Recognition of a helix and a loop on RidA by a helical minibinder

A site made of a helix and a proline-rich loop poses a mixed chemical problem. A binder must fit against small side chains and proline rings while offering partners to polar groups that would otherwise bond with water. Here the site belongs to the enamine deaminase RidA of Amycolatopsis australiensis, and the binder has 86 residues.

Target sequence: MVTIERQNPPGLHTPPGYHHVTTTTARRTVYLAGQCPLSPAGEVVAGGLARQVAQVASNTAAALAAAGATPADVVRTVIYVVTTERETLSEVWAQLTTSEIAEAFTSASTLLGVAQLGYPGQLVELEVTAALD

Starting binder sequence: SSEFEKELKEKVAKTVGDPEKFEKLAKEVAKEYPKDAKKLLRKMLMMAYRALQKARMSGEMTQEEVEALQKIAREIVRRLLKELDQ

Co-folded model of the target and the binder:
Amino acid sequence: MVTIERQNPPGLHTPPGYHHVTTTTARRTVYLAGQCPLSPAGEVVAGGLARQVAQVASNTAAALAAAGATPADVVRTVIYVVTTERETLSEVWAQLTTSEIAEAFTSASTLLGVAQLGYPGQLVELEVTAALD
Amino acid sequence: SSEFEKELKEKVAKTVGDPEKFEKLAKEVAKEYPKDAKKLLRKMLMMAYRALQKARMSGEMTQEEVEALQKIAREIVRRLLKELDQ
């Protein structure tokens, strides 16, 4: 039996890579704190949105690994982007779904434009939940 | 430009059912516009997703076919992005 199942019910649209429903029977739930585009030195990385997305992906991979998880174990993502432009949301989705944590975005996923995030200059944040046996 | 993006979208839509043609187009675009290659490859992936969604809605493709082709398009773009980094 698979411990994580991903479904797109026939009555709902076919999403661009994520699934409408992710279910799990796994015993352990791993909640990551919101992953921010900070270097290990604690500074938001320079170079704009694409650089920040790469850093968040790297930080998320590291946090998952510390918990013994991989991106395939992810059951839920929420992606926050400081923008009023749909094009920017699309660019972030394309980058994340082709990143080192791409498999995380096959899970139940939400993509939002927001007015602000917590660190000065921060443009992106990623909330991830994983399931392990 | 808006006209360039419209033409690219139309080209991508014609290739989404054939991964080899999609990859060929992606390589040609990346080679022709090297300064914007990563951005354009990511845009092409989103264009492919949208075109495949339309094919599902029209009944031209099944849900399984669309999901498989979306995965292949994503894998192609991921590989090409890695090649641009090397």

The site includes the target's loop from N8 to G17 and its helical stretch from S90 to T98, both faced by binder helices 3 and 4. Each step makes one or two substitutions in the best design so far and is judged against that design. All structures and binding effects described here are predicted; none is measured.

1. The E67D and R74S variant shows a predicted loss of binding, and the starting design stands. On binder helix 4, E67 hydrogen bonds to target N8 and R74 rests against target T97. Both replacements are shorter and may fail to reach these partners, but the variant cannot be placed reliably on the target, and neither substitution can be blamed alone.

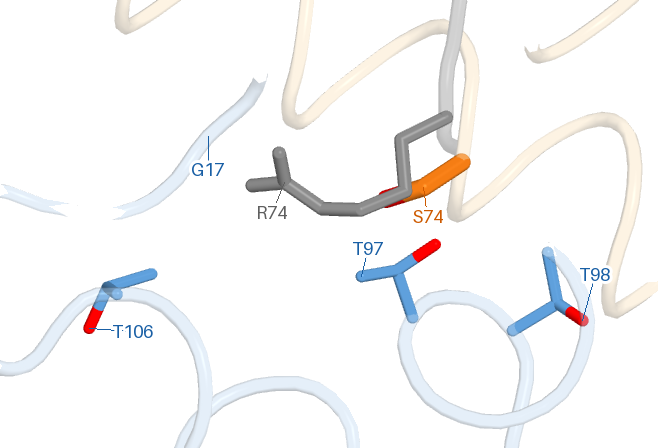
Binder substitution R74S, with the old side chain in gray, the new one in orange and target G17, T97, T98 and T106 in blue. The close-ups each come from a single predicted structure, whose polar contacts are dashed; some don't hold up in repeat predictions, and the text doesn't count them.

2. For V77L, the predicted change in binding is essentially none, so valine stays. V77 on binder helix 4 sits against target T98, which the leucine only grazes. The larger hydrophobic side chain apparently adds no useful contact.

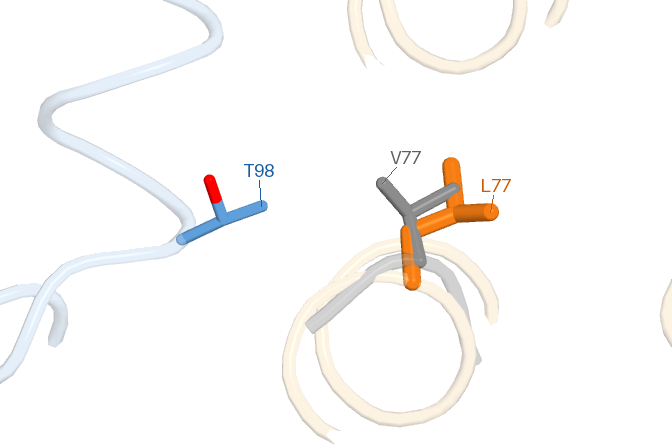
Binder substitution V77L beside target T98.

3. With L45G and R74I, the predicted verdict is worsened binding, and both are discarded. L45 on binder helix 3 only brushes target T97 and T98, while binder R74 lies against T97. The variant has no dependable bound model. Glycine may destabilize the helix, and isoleucine lacks arginine's reach and charge. Both variants lacking R74 fare worse, although neither isolates its role.

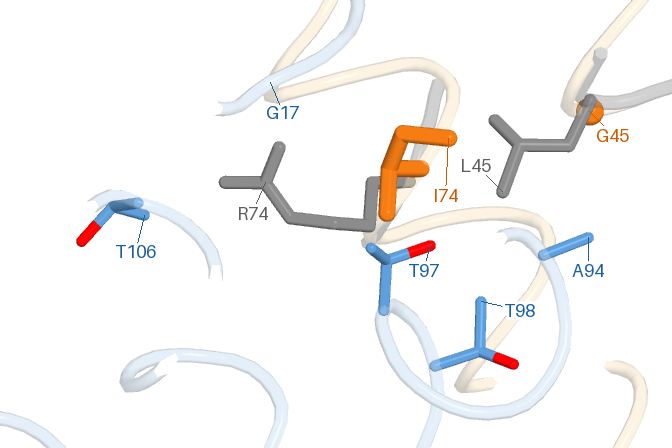
Binder substitutions R74I and L45G, overlaid on the earlier design's pose, near target G17, A94, T97, T98 and T106.

4. By the model's reckoning, the Q53K and R56K variant binds about as well as the best design so far, and it is not adopted. On binder helix 3, glutamine and lysine at position 53 both skim target H13 and T14. Position 56 keeps a faint contact with target T14 and loses one with P10. Such marginal contacts probably leave little to lose in this design.

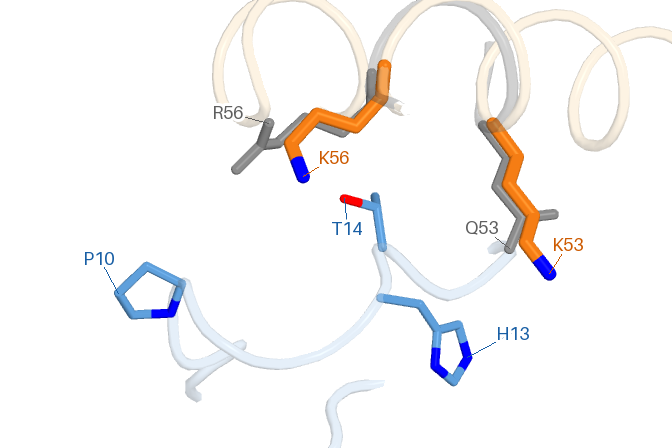
Binder substitutions Q53K and R56K near target P10, H13 and T14.

5. Introduced together, E5D and R78N produce a large predicted loss in binding and are dropped. E5 on binder helix 1 has no persistent target contact, whereas R78 on helix 4 leans on target T98. This makes the short, neutral asparagine the likelier cause, but the pair is not separated and the variant's placement is uncertain.

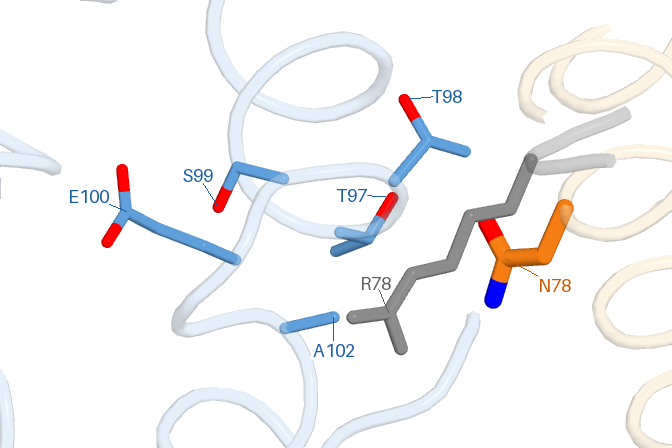
Binder substitution R78N near target T97, T98, S99, E100 and A102.

6. Carrying T15V and R42Y, the binder is expected to attach more firmly, and both are carried forward. Position 15 on binder helix 1 makes no lasting target contact in either form. On helix 3, Y42 covers target A94 and Q95 as arginine did, while binder L45 now meets A94 and binder Y49 hydrogen bonds to target T97. The flat aromatic ring may seat the helices together better, although a contribution from T15V cannot be excluded.

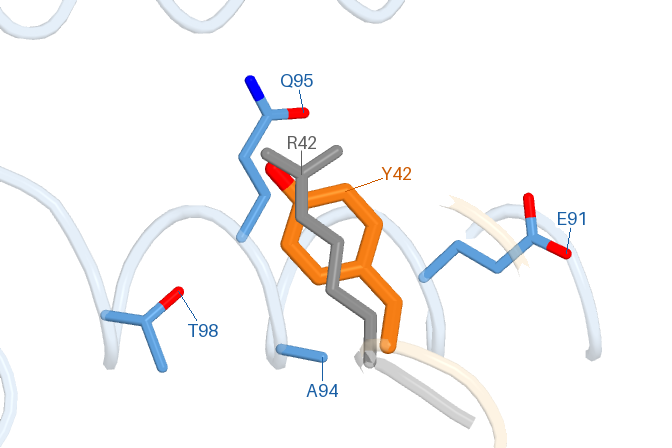
Binder substitution R42Y near target E91, A94, Q95 and T98.

7. The M46A variant shows a large predicted gain in binding and becomes the best design so far. Methionine on binder helix 3 spans target S90, W93 and A94, whereas alanine meets only S90. Elsewhere, binder R56 gains a hydrogen bond to target T14, binder Q70 settles against target P16, and binder K43 trades its salt bridge with target E87 for contact with E91. Removing bulk plausibly lets the binder fit both helix and loop more closely.

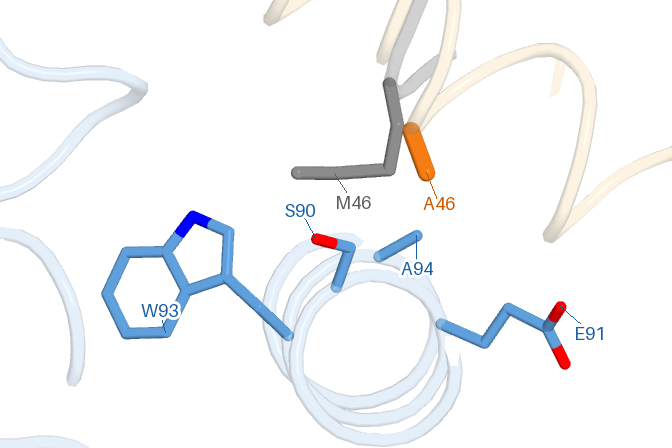
Binder substitution M46A near target S90, E91, W93 and A94.

8. For L81V, the computed change in binding is a decrease, so leucine stays. L81 on binder helix 4 by now only grazes target T98, and the shorter valine loses even that. A salt bridge from binder K39 to target E91 also disappears. Valine is less suited to a helix, and it may shift the binder enough to disturb contacts elsewhere.

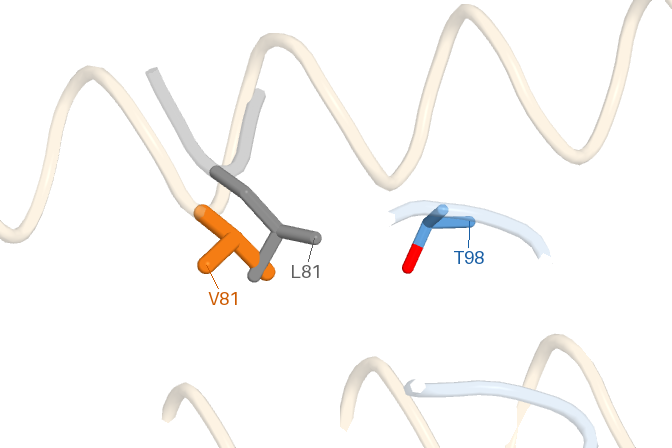
Binder substitution L81V near target T98.

9. With R56H, the predicted verdict is steady binding, and arginine is retained. Histidine on binder helix 3 preserves the hydrogen bond to target T14 and also rests against that residue. Since histidine is mostly neutral, the bond seems to matter more here than a positive charge.

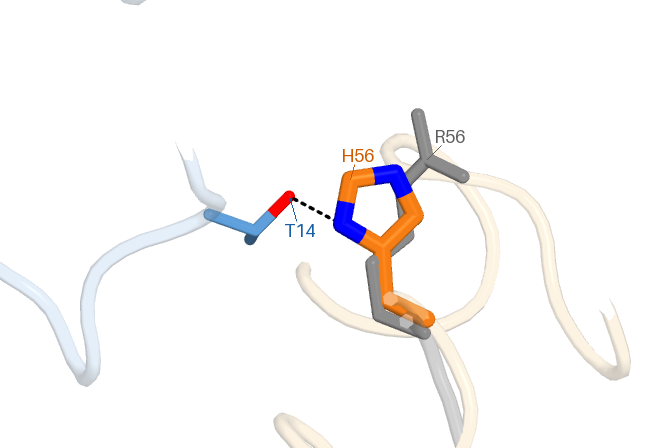
Binder substitution R56H beside target T14.

10. By the model's reckoning, the R56K variant is a far weaker binder, and it is discarded. Lysine keeps the charge but loses the hydrogen bond to target T14, which it hardly contacts. The same substitution is tolerated alongside Q53K in step 4, plausibly because binder R56 has no such bond to lose at that stage.

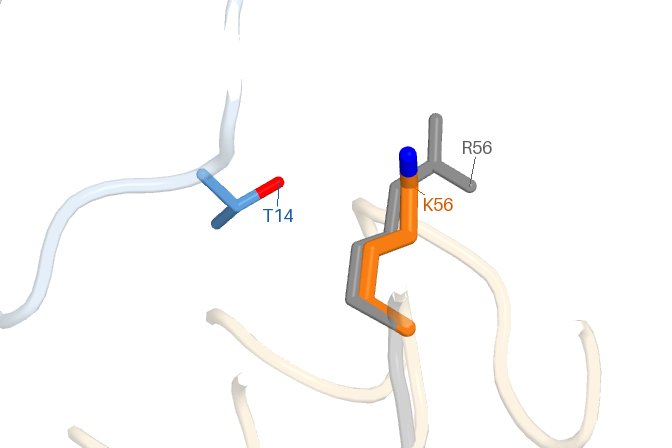
Binder substitution R56K beside target T14.

11. Introduced together, A46D and Q70R produce a large predicted loss in binding, and neither is kept. Binder A46 sits against target S90, while Q70 on helix 4 hydrogen bonds to the backbone of target P15 and contacts P16. Aspartate may bring charge into a tight space, and arginine may be too long to preserve the backbone bond. No reliable bound structure emerges to distinguish these explanations.

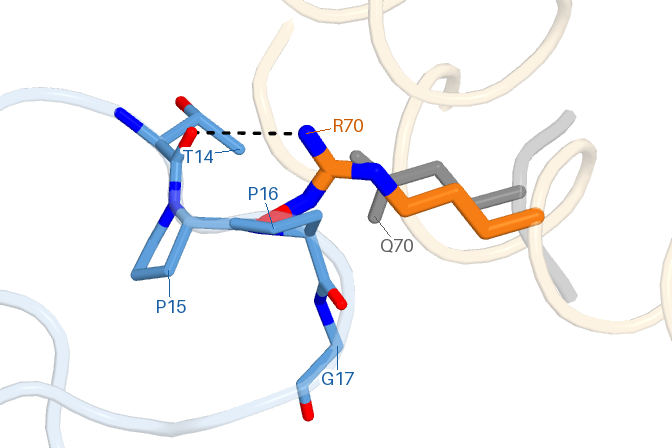
Binder substitution Q70R near target T14, P15, P16 and G17.

12. Carrying A46I, the binder is expected to attach far less firmly, so alanine stays. Isoleucine reaches target A94 as well as S90, and new hydrogen bonds join binder R50 to target S90 and binder Q53 to the backbone of target T14. However, binder K43 no longer lies against target E91, and binder R56 loses its bond to T14. The branched side chain appears to force a different fit, for which the added contacts do not compensate.

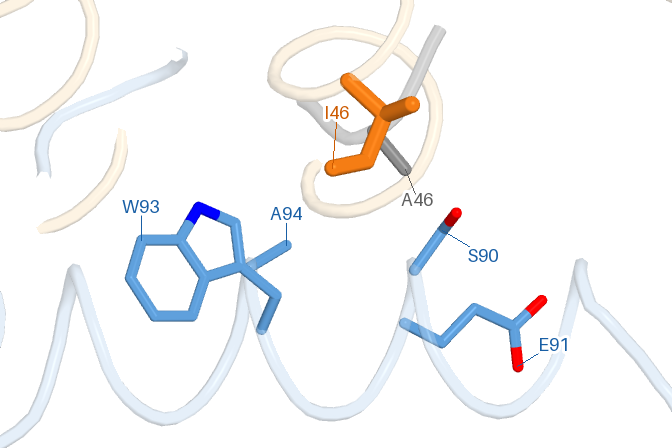
Binder substitution A46I near target S90, E91, W93 and A94.

13. The A46R variant shows a large predicted loss of binding and is set aside. A long, charged side chain replaces the methyl group facing target S90, and the complex can no longer be modelled with confidence. Methionine, isoleucine and arginine differ chemically, yet all fare much worse than alanine, which suggests that space is the constraint. The aspartate variant is consistent with this.

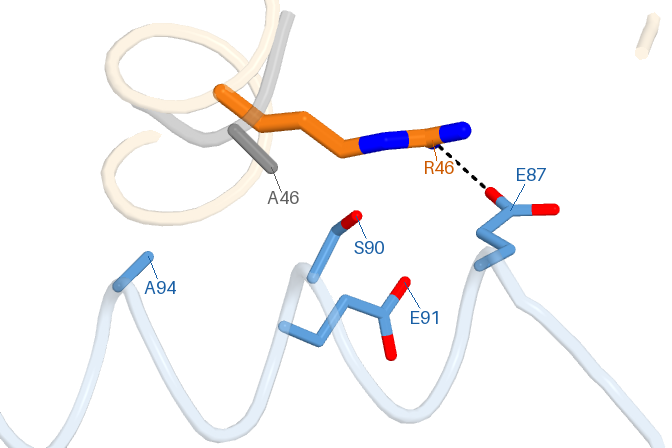
Binder substitution A46R near target E87, S90, E91 and A94.

14. For K54H, the predicted change in binding is an increase, and the variant becomes the best design so far. Neither residue at this position on binder helix 3 makes a persistent target contact, so the contacts do not explain the gain.

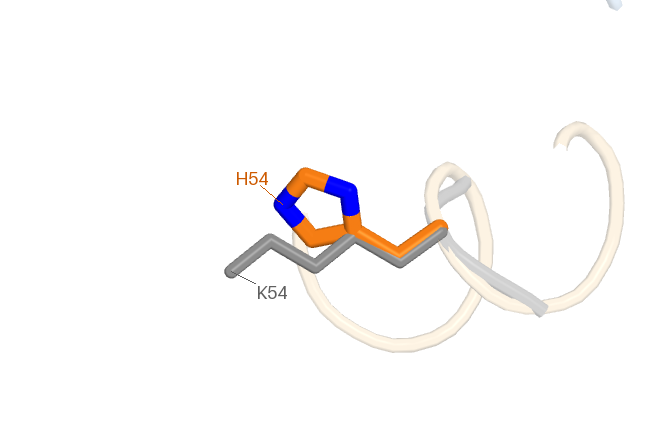
Binder substitution K54H, with no target residue close enough to be drawn.

15. With R78K, the predicted verdict is little change in binding, and arginine stays. R78 on binder helix 4 now hydrogen bonds to the backbone of target T97, whereas lysine only brushes target T98. That bond seems dispensable, at least when a long, positive side chain remains.

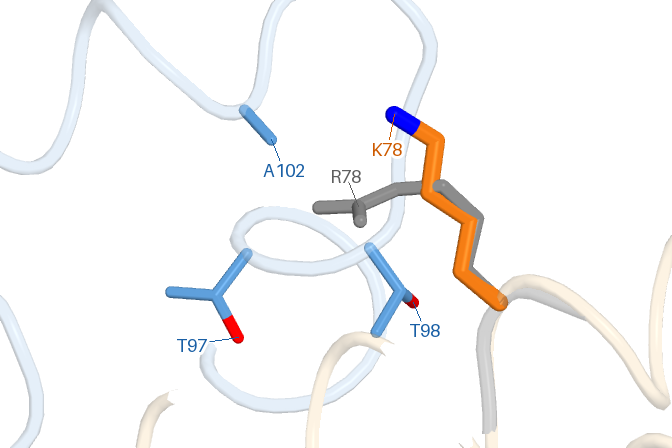
Binder substitution R78K near target T97, T98 and A102.

16. By the model's reckoning, the K43Q and R78H variant binds far more weakly, and it is dropped. K43 on binder helix 3 lies against target E91 and forms a salt bridge with it, which neutral glutamine cannot do. Histidine at binder position 78 lacks the length and full charge of the arginine that bonds to target T97. Either change could be responsible, and the variant's bound arrangement is uncertain.

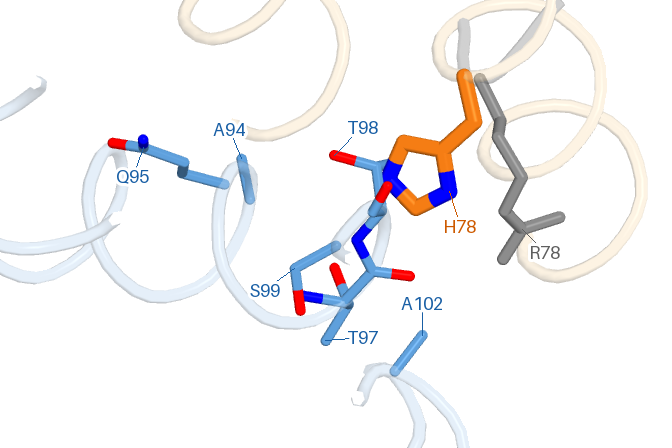
Binder substitution R78H, overlaid on the earlier design's pose, near target A94, Q95, T97, T98, S99 and A102.

17. Introduced into the best design so far, Q63Y produces a predicted loss in binding and is not kept. Q63 on binder helix 4 rests on target T14. Tyrosine keeps that contact and both touches and hydrogen bonds to target N8. However, binder Q70 loses its bond to the backbone of target P15, and binder R74 no longer rests on target T98. The ring seems to improve local contact at the expense of the rest of the helix.

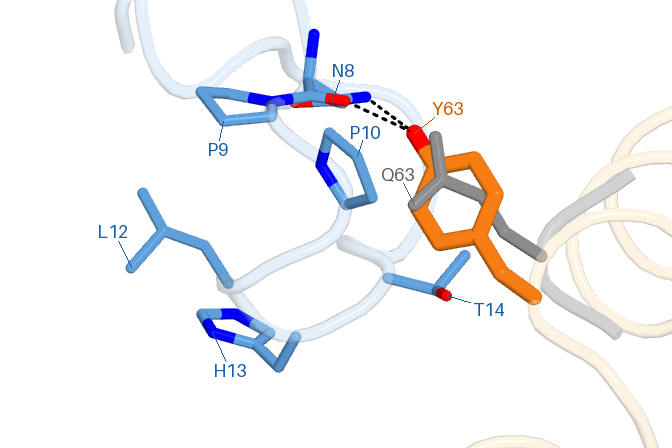
Binder substitution Q63Y near target N8, P9, P10, L12, H13 and T14.

The best design overall is that of step 14, carrying T15V, R42Y, M46A and K54H. It is predicted to bind far better than the starting design, and its interface is modelled with confidence.

Final binder sequence: SSEFEKELKEKVAKVVGDPEKFEKLAKEVAKEYPKDAKKLLYKMLAMAYRALQHARMSGEMTQEEVEALQKIAREIVRRLLKELDQ

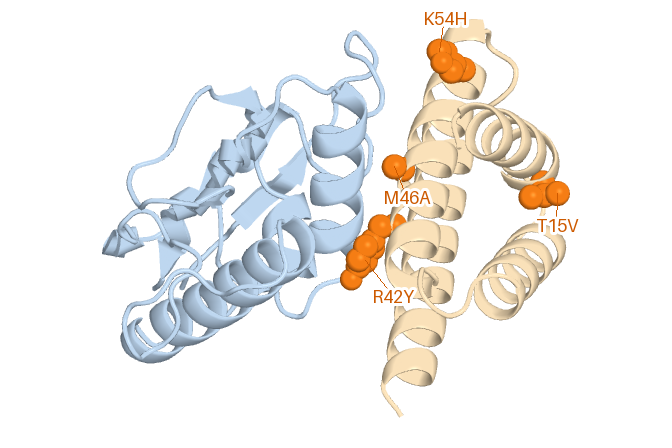
The final complex, with the target in pale blue, the binder in pale orange and side chains that differ from the start as orange spheres.

Against the target helix, the predictions most clearly favor a very small side chain at binder position 46, where alanine faces target S90. Around it, the favored design uses aromatic and aliphatic groups: binder Y42 and L45 cover target A94, and binder Y49 contacts target P16 and W93 while hydrogen bonding to T97. Binder K39 and K43 supply positive charge to target E91. Near target T97 and T98, the predictions favor retaining binder R74 and L81, with valine or leucine at position 77 and arginine or lysine at 78.

Against the target loop, they favor arginine or histidine at binder position 56, each able to hydrogen bond to target T14, although that bond is not among the final model's contacts. Binder Q63 and V66 rest on T14, and binder Q70 bonds to the backbone of target P15. The substitutions predicted to be worth avoiding are larger residues at position 46, lysine at 56 once A46 is present, valine at 81 and tyrosine at 63. The case for preserving binder K43, Q70 and R74 is less certain, since each is changed only as part of a pair.